A phenylalanine flanked by other hydrophobic side chains marks the binding site on this target, a DUF4168 domain-containing protein from Marinilabiliaceae.

Target sequence: MSFTRNQIQKVLASAFMFAFVAMTTNAQQFDMQMPQEQASFSEDQIDQFVNTVVKVIPIQEAAEEKMIDKIEEEGMDLETFNAIATQLQTTGDVQGVDEAEITKFQTISQSLQQIQMEIQSDVMEAIQEEGMDLDLYQGIMAAYQSDPVVRQQIDERLGQMQ

Starting minibinder, 81 residues: SSSEEDARERFLSVIMKLAARFSSRRRRDDDDDDDDDDVYLFIRALPYARIFGVADGDDDSVDAVFDYMETQRRAKRILRR

Predicted structure:
Amino acid sequence: MSFTRNQIQKVLASAFMFAFVAMTTNAQQFDMQMPQEQASFSEDQIDQFVNTVVKVIPIQEAAEEKMIDKIEEEGMDLETFNAIATQLQTTGDVQGVDEAEITKFQTISQSLQQIQMEIQSDVMEAIQEEGMDLDLYQGIMAAYQSDPVVRQQIDERLGQMQ
Amino acid sequence: SSSEEDARERFLSVIMKLAARFSSRRRRDDDDDDDDDDVYLFIRALPYARIFGVADGDDDSVDAVFDYMETQRRAKRILRR
């Protein structure tokens, strides 16, 4: 059986949907659905998802800005932060910066971790306020990304909410 | 404590992998635009990373984070109409 580089990619996205559900669904089950017949979500579930996304969008946008602000407050420009992170991953070493900036990068990274934990909590609260199961939220979000029928349903509802 | 050090190392790994993957994706896009926004877009992805489990730094999980962020931005564009 060929693994599964591409299948692992799809399985990881699906695994996040099912990480909290012990339901074993292999990728073949997803592929066996007819192209026109998709995983169905009720209109109430689509409405619930749309209401949730409307709440989550401003939370995530504020989080993006909060993280950028934190990096700049600590005295590192964003280009330097990006360059250090990229070099660490690609070459395992950082060139062109002194040890004080590496230390500052590590301190900033700890602060960003704390911000991320807070923001994840806020997003989870927004999902719960709508009464939405996390597994359902992730499932509809994945379908929004990959299923033209679900995407049209969601886009229409978002357009109605202006 | 070694538990806190482990958590810091895992999050640092998330940062590094998002930054490297974003740089790779950026080079393949049409980017004649010289806007500085592209330099820090991976930072904007960090709030999205825990929902989709980049903890182990798997390449597939990293792409899912960017895909989720892009999908939310699509939803925002529709709401603004």

That residue, target Phe81, meets the binder's first two helices, while the third lies along target Met141, Tyr144 and Leu158. All structures and effects on binding here are computed, not measured. Each candidate is made from the baseline, the best design so far, and its changes carry forward only if it improves on that design. Changes always refer to the binder.

## Candidate 1: Ala19 and Asp58

What happens with A19R in helix 1 and D58A in a loop?

Result: The modelled interaction gets weaker. Ala19 rests on target Ala85, whereas arginine hydrogen-bonds to Asn82 and Thr86, and binder Ile15 and Ala20 lose their packing. Position 58 makes no steady contact, so the long arginine may be disturbing a close fit.

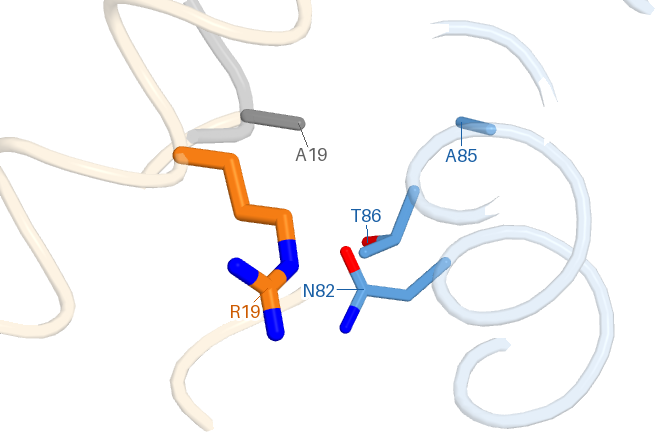
A19R, with the old side chain gray, the new one orange, and target Asn82, Ala85 and Thr86 blue. Each close-up shows one of several predicted models, with close polar atoms joined by dashes; some don't hold up in repeat predictions, and the text doesn't count them.

## Candidate 2: Ala7 and Ala19

How does helix 1 take A7G with A19Y?

Result: The modelled interaction becomes much weaker, with no reliable pose. Ala7 only grazes target Gln113 in the baseline, but glycine could loosen the helix. Tyrosine may also be too bulky beside target Ala85.

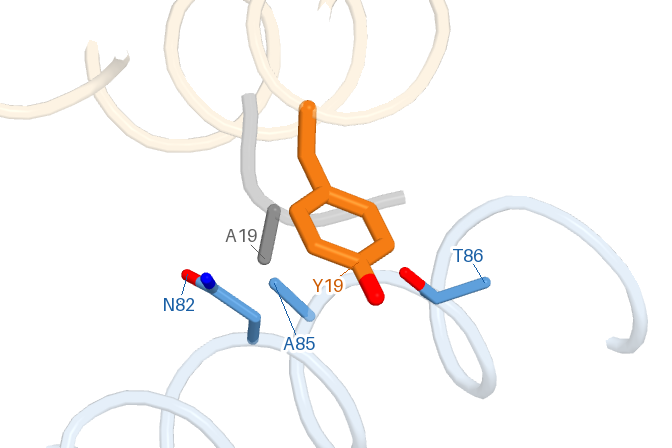
A19Y beside target Asn82, Ala85 and Thr86.

## Candidate 3: Leu12 and Arg81

What follows from L12N in helix 1 and R81Y at the binder's end?

Result: The pair weakens the modelled interaction. Leu12 packs against target Phe105, while asparagine merely brushes Ser109, and the pose shifts. Losing hydrophobic contact probably outweighs the new backbone hydrogen bond between binder Tyr81 and target Gln162.

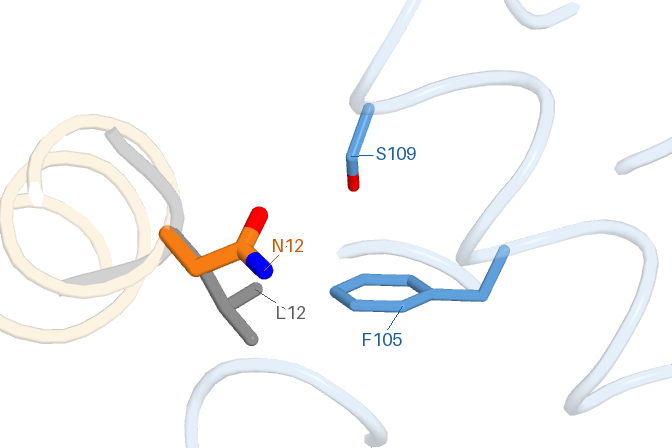
L12N near target Phe105 and Ser109.

## Candidate 4: Arg50 and Asp60

What do R50Q in helix 2 and D60E in helix 3 do?

Result: The modelled interaction stays about level. Arg50 lies against target Gln116 and Gln120; glutamine gives up the first but hydrogen-bonds to the second, perhaps an even trade. Binder position 60 has no steady partner.

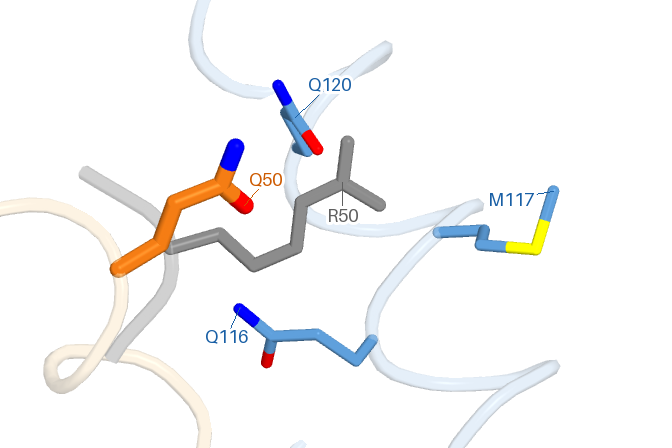
R50Q with target Gln116, Met117 and Gln120.

## Candidate 5: Phe42 and Arg73

How do F42E in helix 2 and R73Y in helix 3 fare?

Result: The modelled interaction is far weaker, and no dependable pose emerges. Phe42 sits against target Phe81 and Asn82, whereas Arg73 has no steady contact. Putting a charge against a hydrophobic ring is the likelier cause.

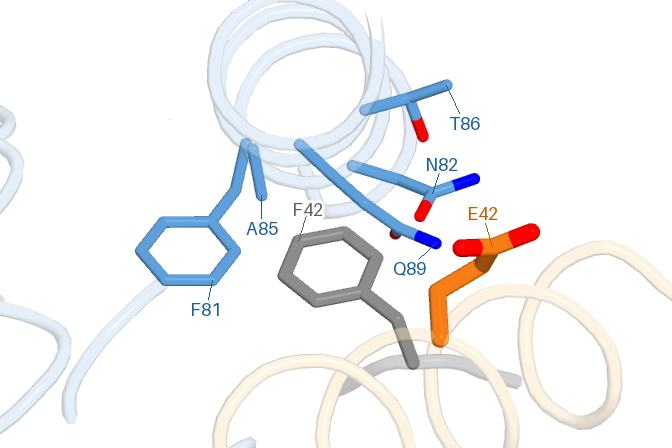
F42E facing target Phe81, Asn82 and Ala85.

## Candidate 6: Arg8 and Phe42

What about R8Y in helix 1 together with F42W?

Result: The modelled interaction gets stronger, and both changes enter the baseline. Arg8 hardly reaches target Gln113, but tyrosine packs against target Leu12, Ser109, Gln110 and Gln113. Tryptophan keeps the contacts with target Phe81 and Asn82, extends to Ala85 and hydrogen-bonds to Asn82, as its larger ring and NH group allow. Either change could be responsible.

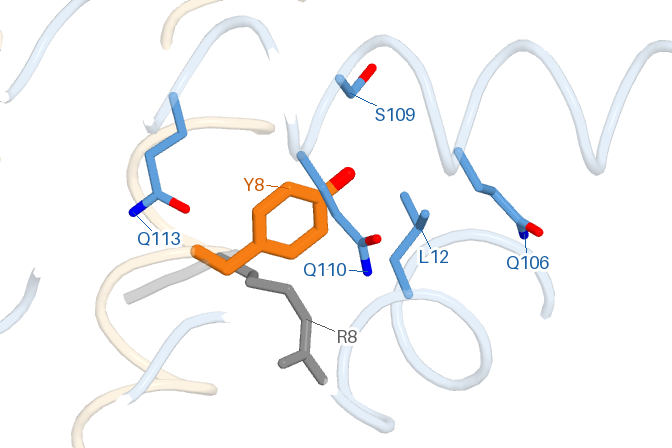
R8Y near target Leu12, Ser109, Gln110 and Gln113, with the old binder laid onto the new pose.

## Candidate 7: Glu5 and Tyr8

Where do E5Q and Y8F, both in helix 1, lead?

Result: They give a weaker modelled interaction. Position 5 leaves target Ala13, and the pose shifts as the ring at 8 trades target Ser109, Gln110 and Gln113 for Ala13 and Phe16. Tyrosine's hydroxyl may suit those polar neighbours.

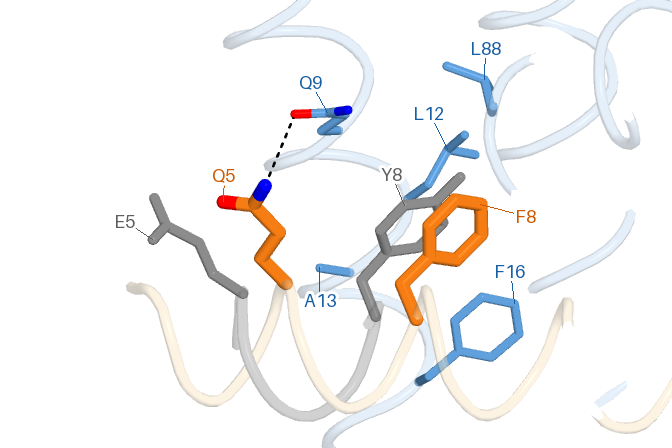
Y8F and E5Q near target Gln9, Leu12, Ala13 and Phe16, with the old binder laid onto the new pose.

## Candidate 8: Ala20 and Phe52

What comes of A20I in helix 1 and F52L in helix 2?

Result: The modelled interaction weakens, and the pose moves. Isoleucine adds target Thr86 and Thr90 to alanine's contact with Gln89. Phe52, however, packs against target Phe30, Gln138 and Met141, while the smaller leucine only skims Gln138, a loss that may dominate.

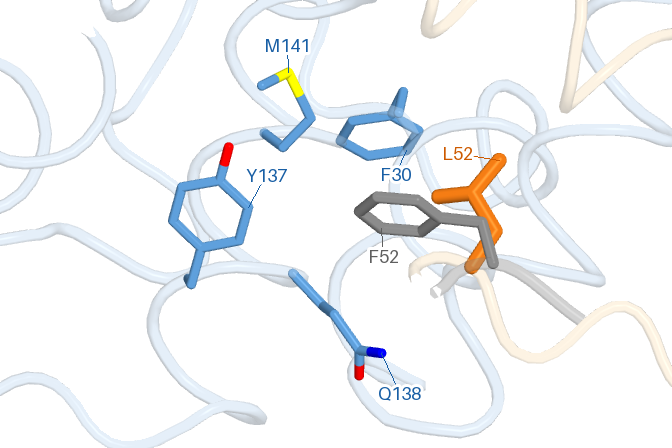
F52L among target Phe30, Gln138 and Met141.

## Candidate 9: Phe52 and Thr71

What if F52L comes with T71P in helix 3?

Result: A much weaker modelled interaction follows, without a trustworthy pose. Thr71 normally meets target Met141, Tyr144 and Gln145. Proline lacks a backbone NH and could distort this helix, compounding the loss of the ring at 52.

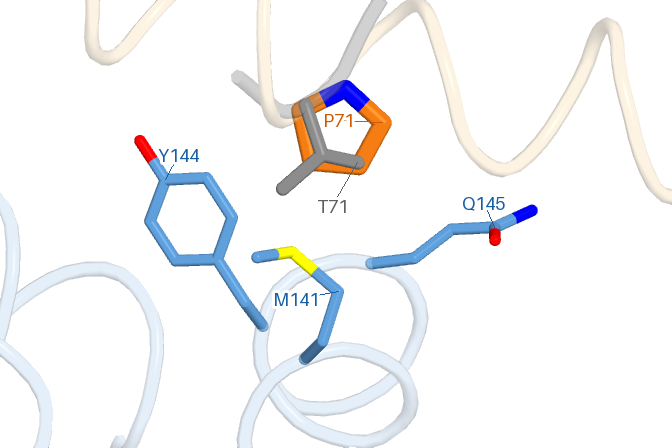
T71P beside target Met141, Tyr144 and Gln145.

## Candidate 10: Glu9 and Phe11

How does the design respond to E9F and F11H in helix 1?

Result: The modelled interaction weakens sharply, leaving the pose uncertain. In the baseline, Glu9 only brushes target Gln9 and Ala13, while Phe11 packs against target Leu112, Gln113 and Gln116. The more polar histidine may fill that place poorly, though E9F could contribute.

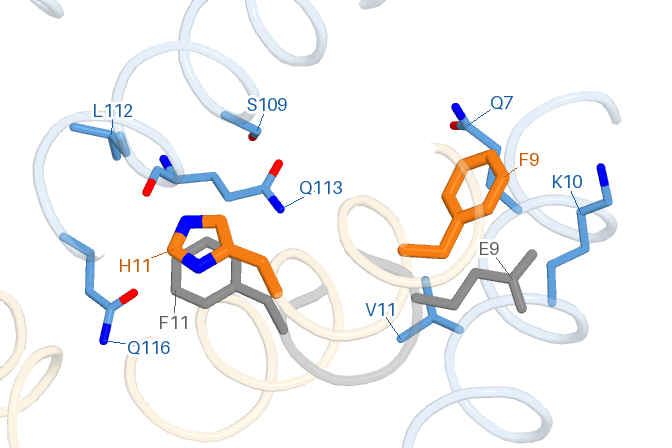
F11H and E9F with target residues including Lys10, Leu112, Gln113 and Gln116.

## Candidate 11: Ile51 and Lys76

What is the effect of I51Y in helix 2 and K76R in helix 3?

Result: Together they strengthen the modelled interaction and join the baseline. Tyrosine keeps isoleucine's contact with target Gln120 and exchanges Val123 and a backbone hydrogen bond to Gln138 for Phe20, an aromatic partner. Arginine still lies against target Ile57 and Glu61, but the salt bridge moves from Glu61 to Glu64, which loses its bridge to binder Arg44. The contributions cannot be separated.

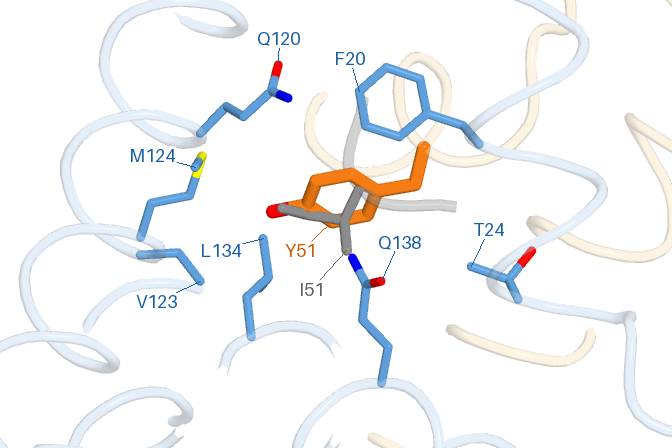
I51Y near target Phe20, Gln120, Val123 and Gln138.

## Candidate 12: Arg27 and Glu70

What happens with R27E in a loop and E70D in helix 3?

Result: The modelled interaction comes out weaker. Neither position steadily touches the target before or after, so direct contacts offer no explanation. Elsewhere, contacts rearrange, and binder Trp42 leaves target Ala85.

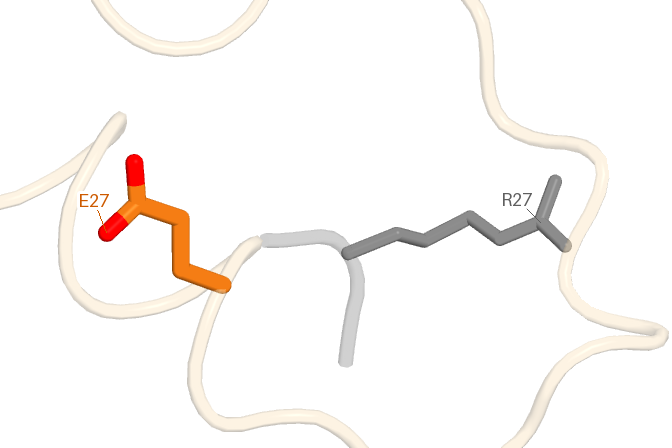
R27E, with the old binder laid onto the new pose and no target residue close enough to draw.

## Candidate 13: Pro47 and Arg50

How does helix 2 take P47L with R50Q?

Result: The modelled interaction gets far weaker. Leucine keeps proline's contacts with target Ala63 and Met67 and adds Gln60, but the pose shifts. Position 50 hydrogen-bonds to target Gln120 either way. Since R50Q is tolerated in candidate 4, leucine's bulk is the main suspect.

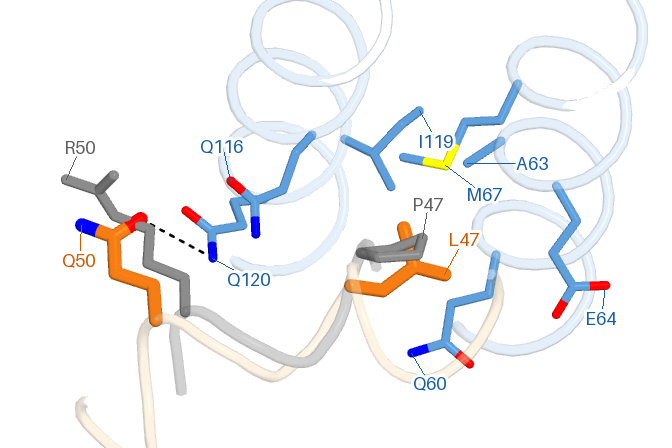
P47L and R50Q with target Gln60, Ala63, Met67 and Gln120.

## Candidate 14: Ser24 and Arg27

What does S24A in helix 1 do alongside R27E?

Result: The modelled interaction is essentially unchanged. Neither position holds a target contact in either form. This hints that E70D is the costly change in candidate 12.

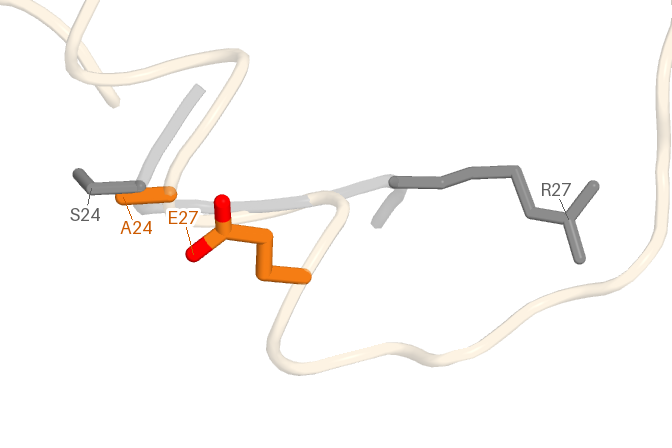
S24A and R27E, with no target residue close enough to draw.

## Candidate 15: Arg26 and Trp42

What follows from the loop change R26L and the reversal W42F?

Result: This pair makes the modelled interaction weaker. Phenylalanine still meets target Phe81 and Asn82 but loses Ala85 and the hydrogen bond to Asn82. Position 26 has no steady contact, which suggests that tryptophan matters.

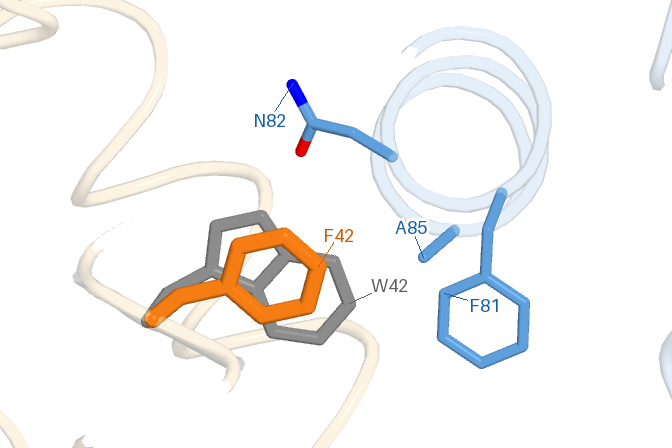
W42F against target Phe81, Asn82 and Ala85.

## Candidate 16: Arg10 and Ala75

How do R10K in helix 1 and A75L in helix 3 fare?

Result: The modelled interaction holds about steady. Position 10 has no steady partner. Alanine touches target Tyr144, and leucine also reaches Met141 and Leu158, but binder Leu79 loses target Leu158, possibly cancelling the gain.

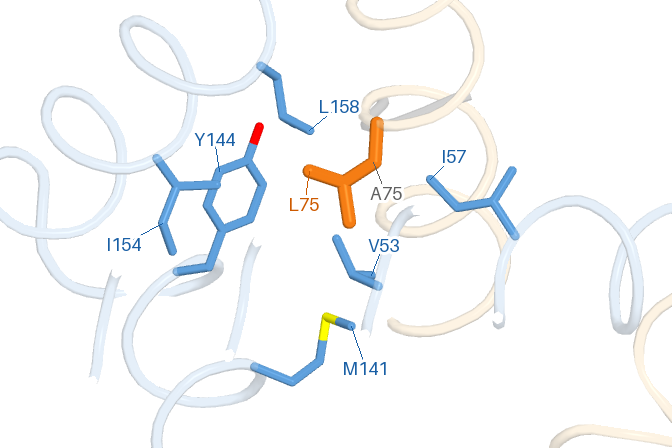
A75L among target Met141, Tyr144 and Leu158.

## What the target wants

The best design is candidate 11, carrying R8Y, F42W, I51Y and K76R. Its modelled interaction is far stronger than the starting design's, and its interface is predicted with confidence.

Final sequence: SSSEEDAYERFLSVIMKLAARFSSRRRRDDDDDDDDDDVYLWIRALPYARYFGVADGDDDSVDAVFDYMETQRRARRILRR

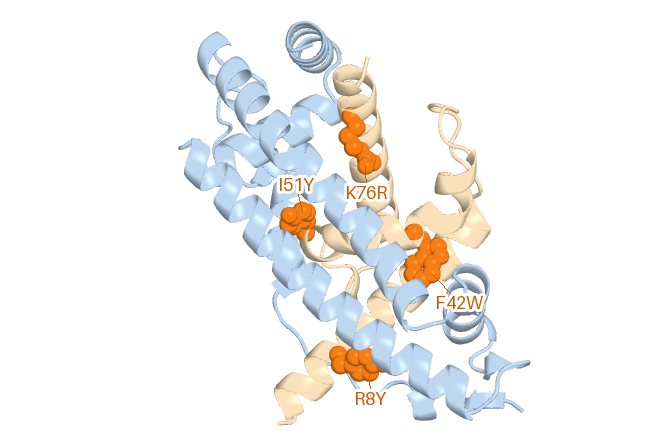
The final complex, with the target pale blue, the binder pale orange and the changed side chains as orange spheres.

The predictions favor aromatic side chains with a polar group at three binder positions: Tyr8 by target Ser109 and Gln110, Trp42 on target Phe81, Asn82 and Ala85, and Tyr51 against target Phe20 and Gln120. Each arrives with a second change, so individual credit is inferred.

Hydrophobic packing also carries the modelled interface: binder Phe11 meets target Leu112, binder Leu12 meets target Phe105, and binder Ile43 meets target Met67, Ile68 and Ile71. Positive charges suit the acidic surface, with binder Arg44, Arg74, Arg76 and Arg80 bridging to target Glu65, Asp155, Glu64 and Glu61, respectively.

The predictions also favor keeping the binder's compact Ala19 and Pro47 and its aromatic Phe52. They argue against more polar replacements at 11 and 12, a negative charge at 42, proline at 71, and added bulk where the helices already fit closely.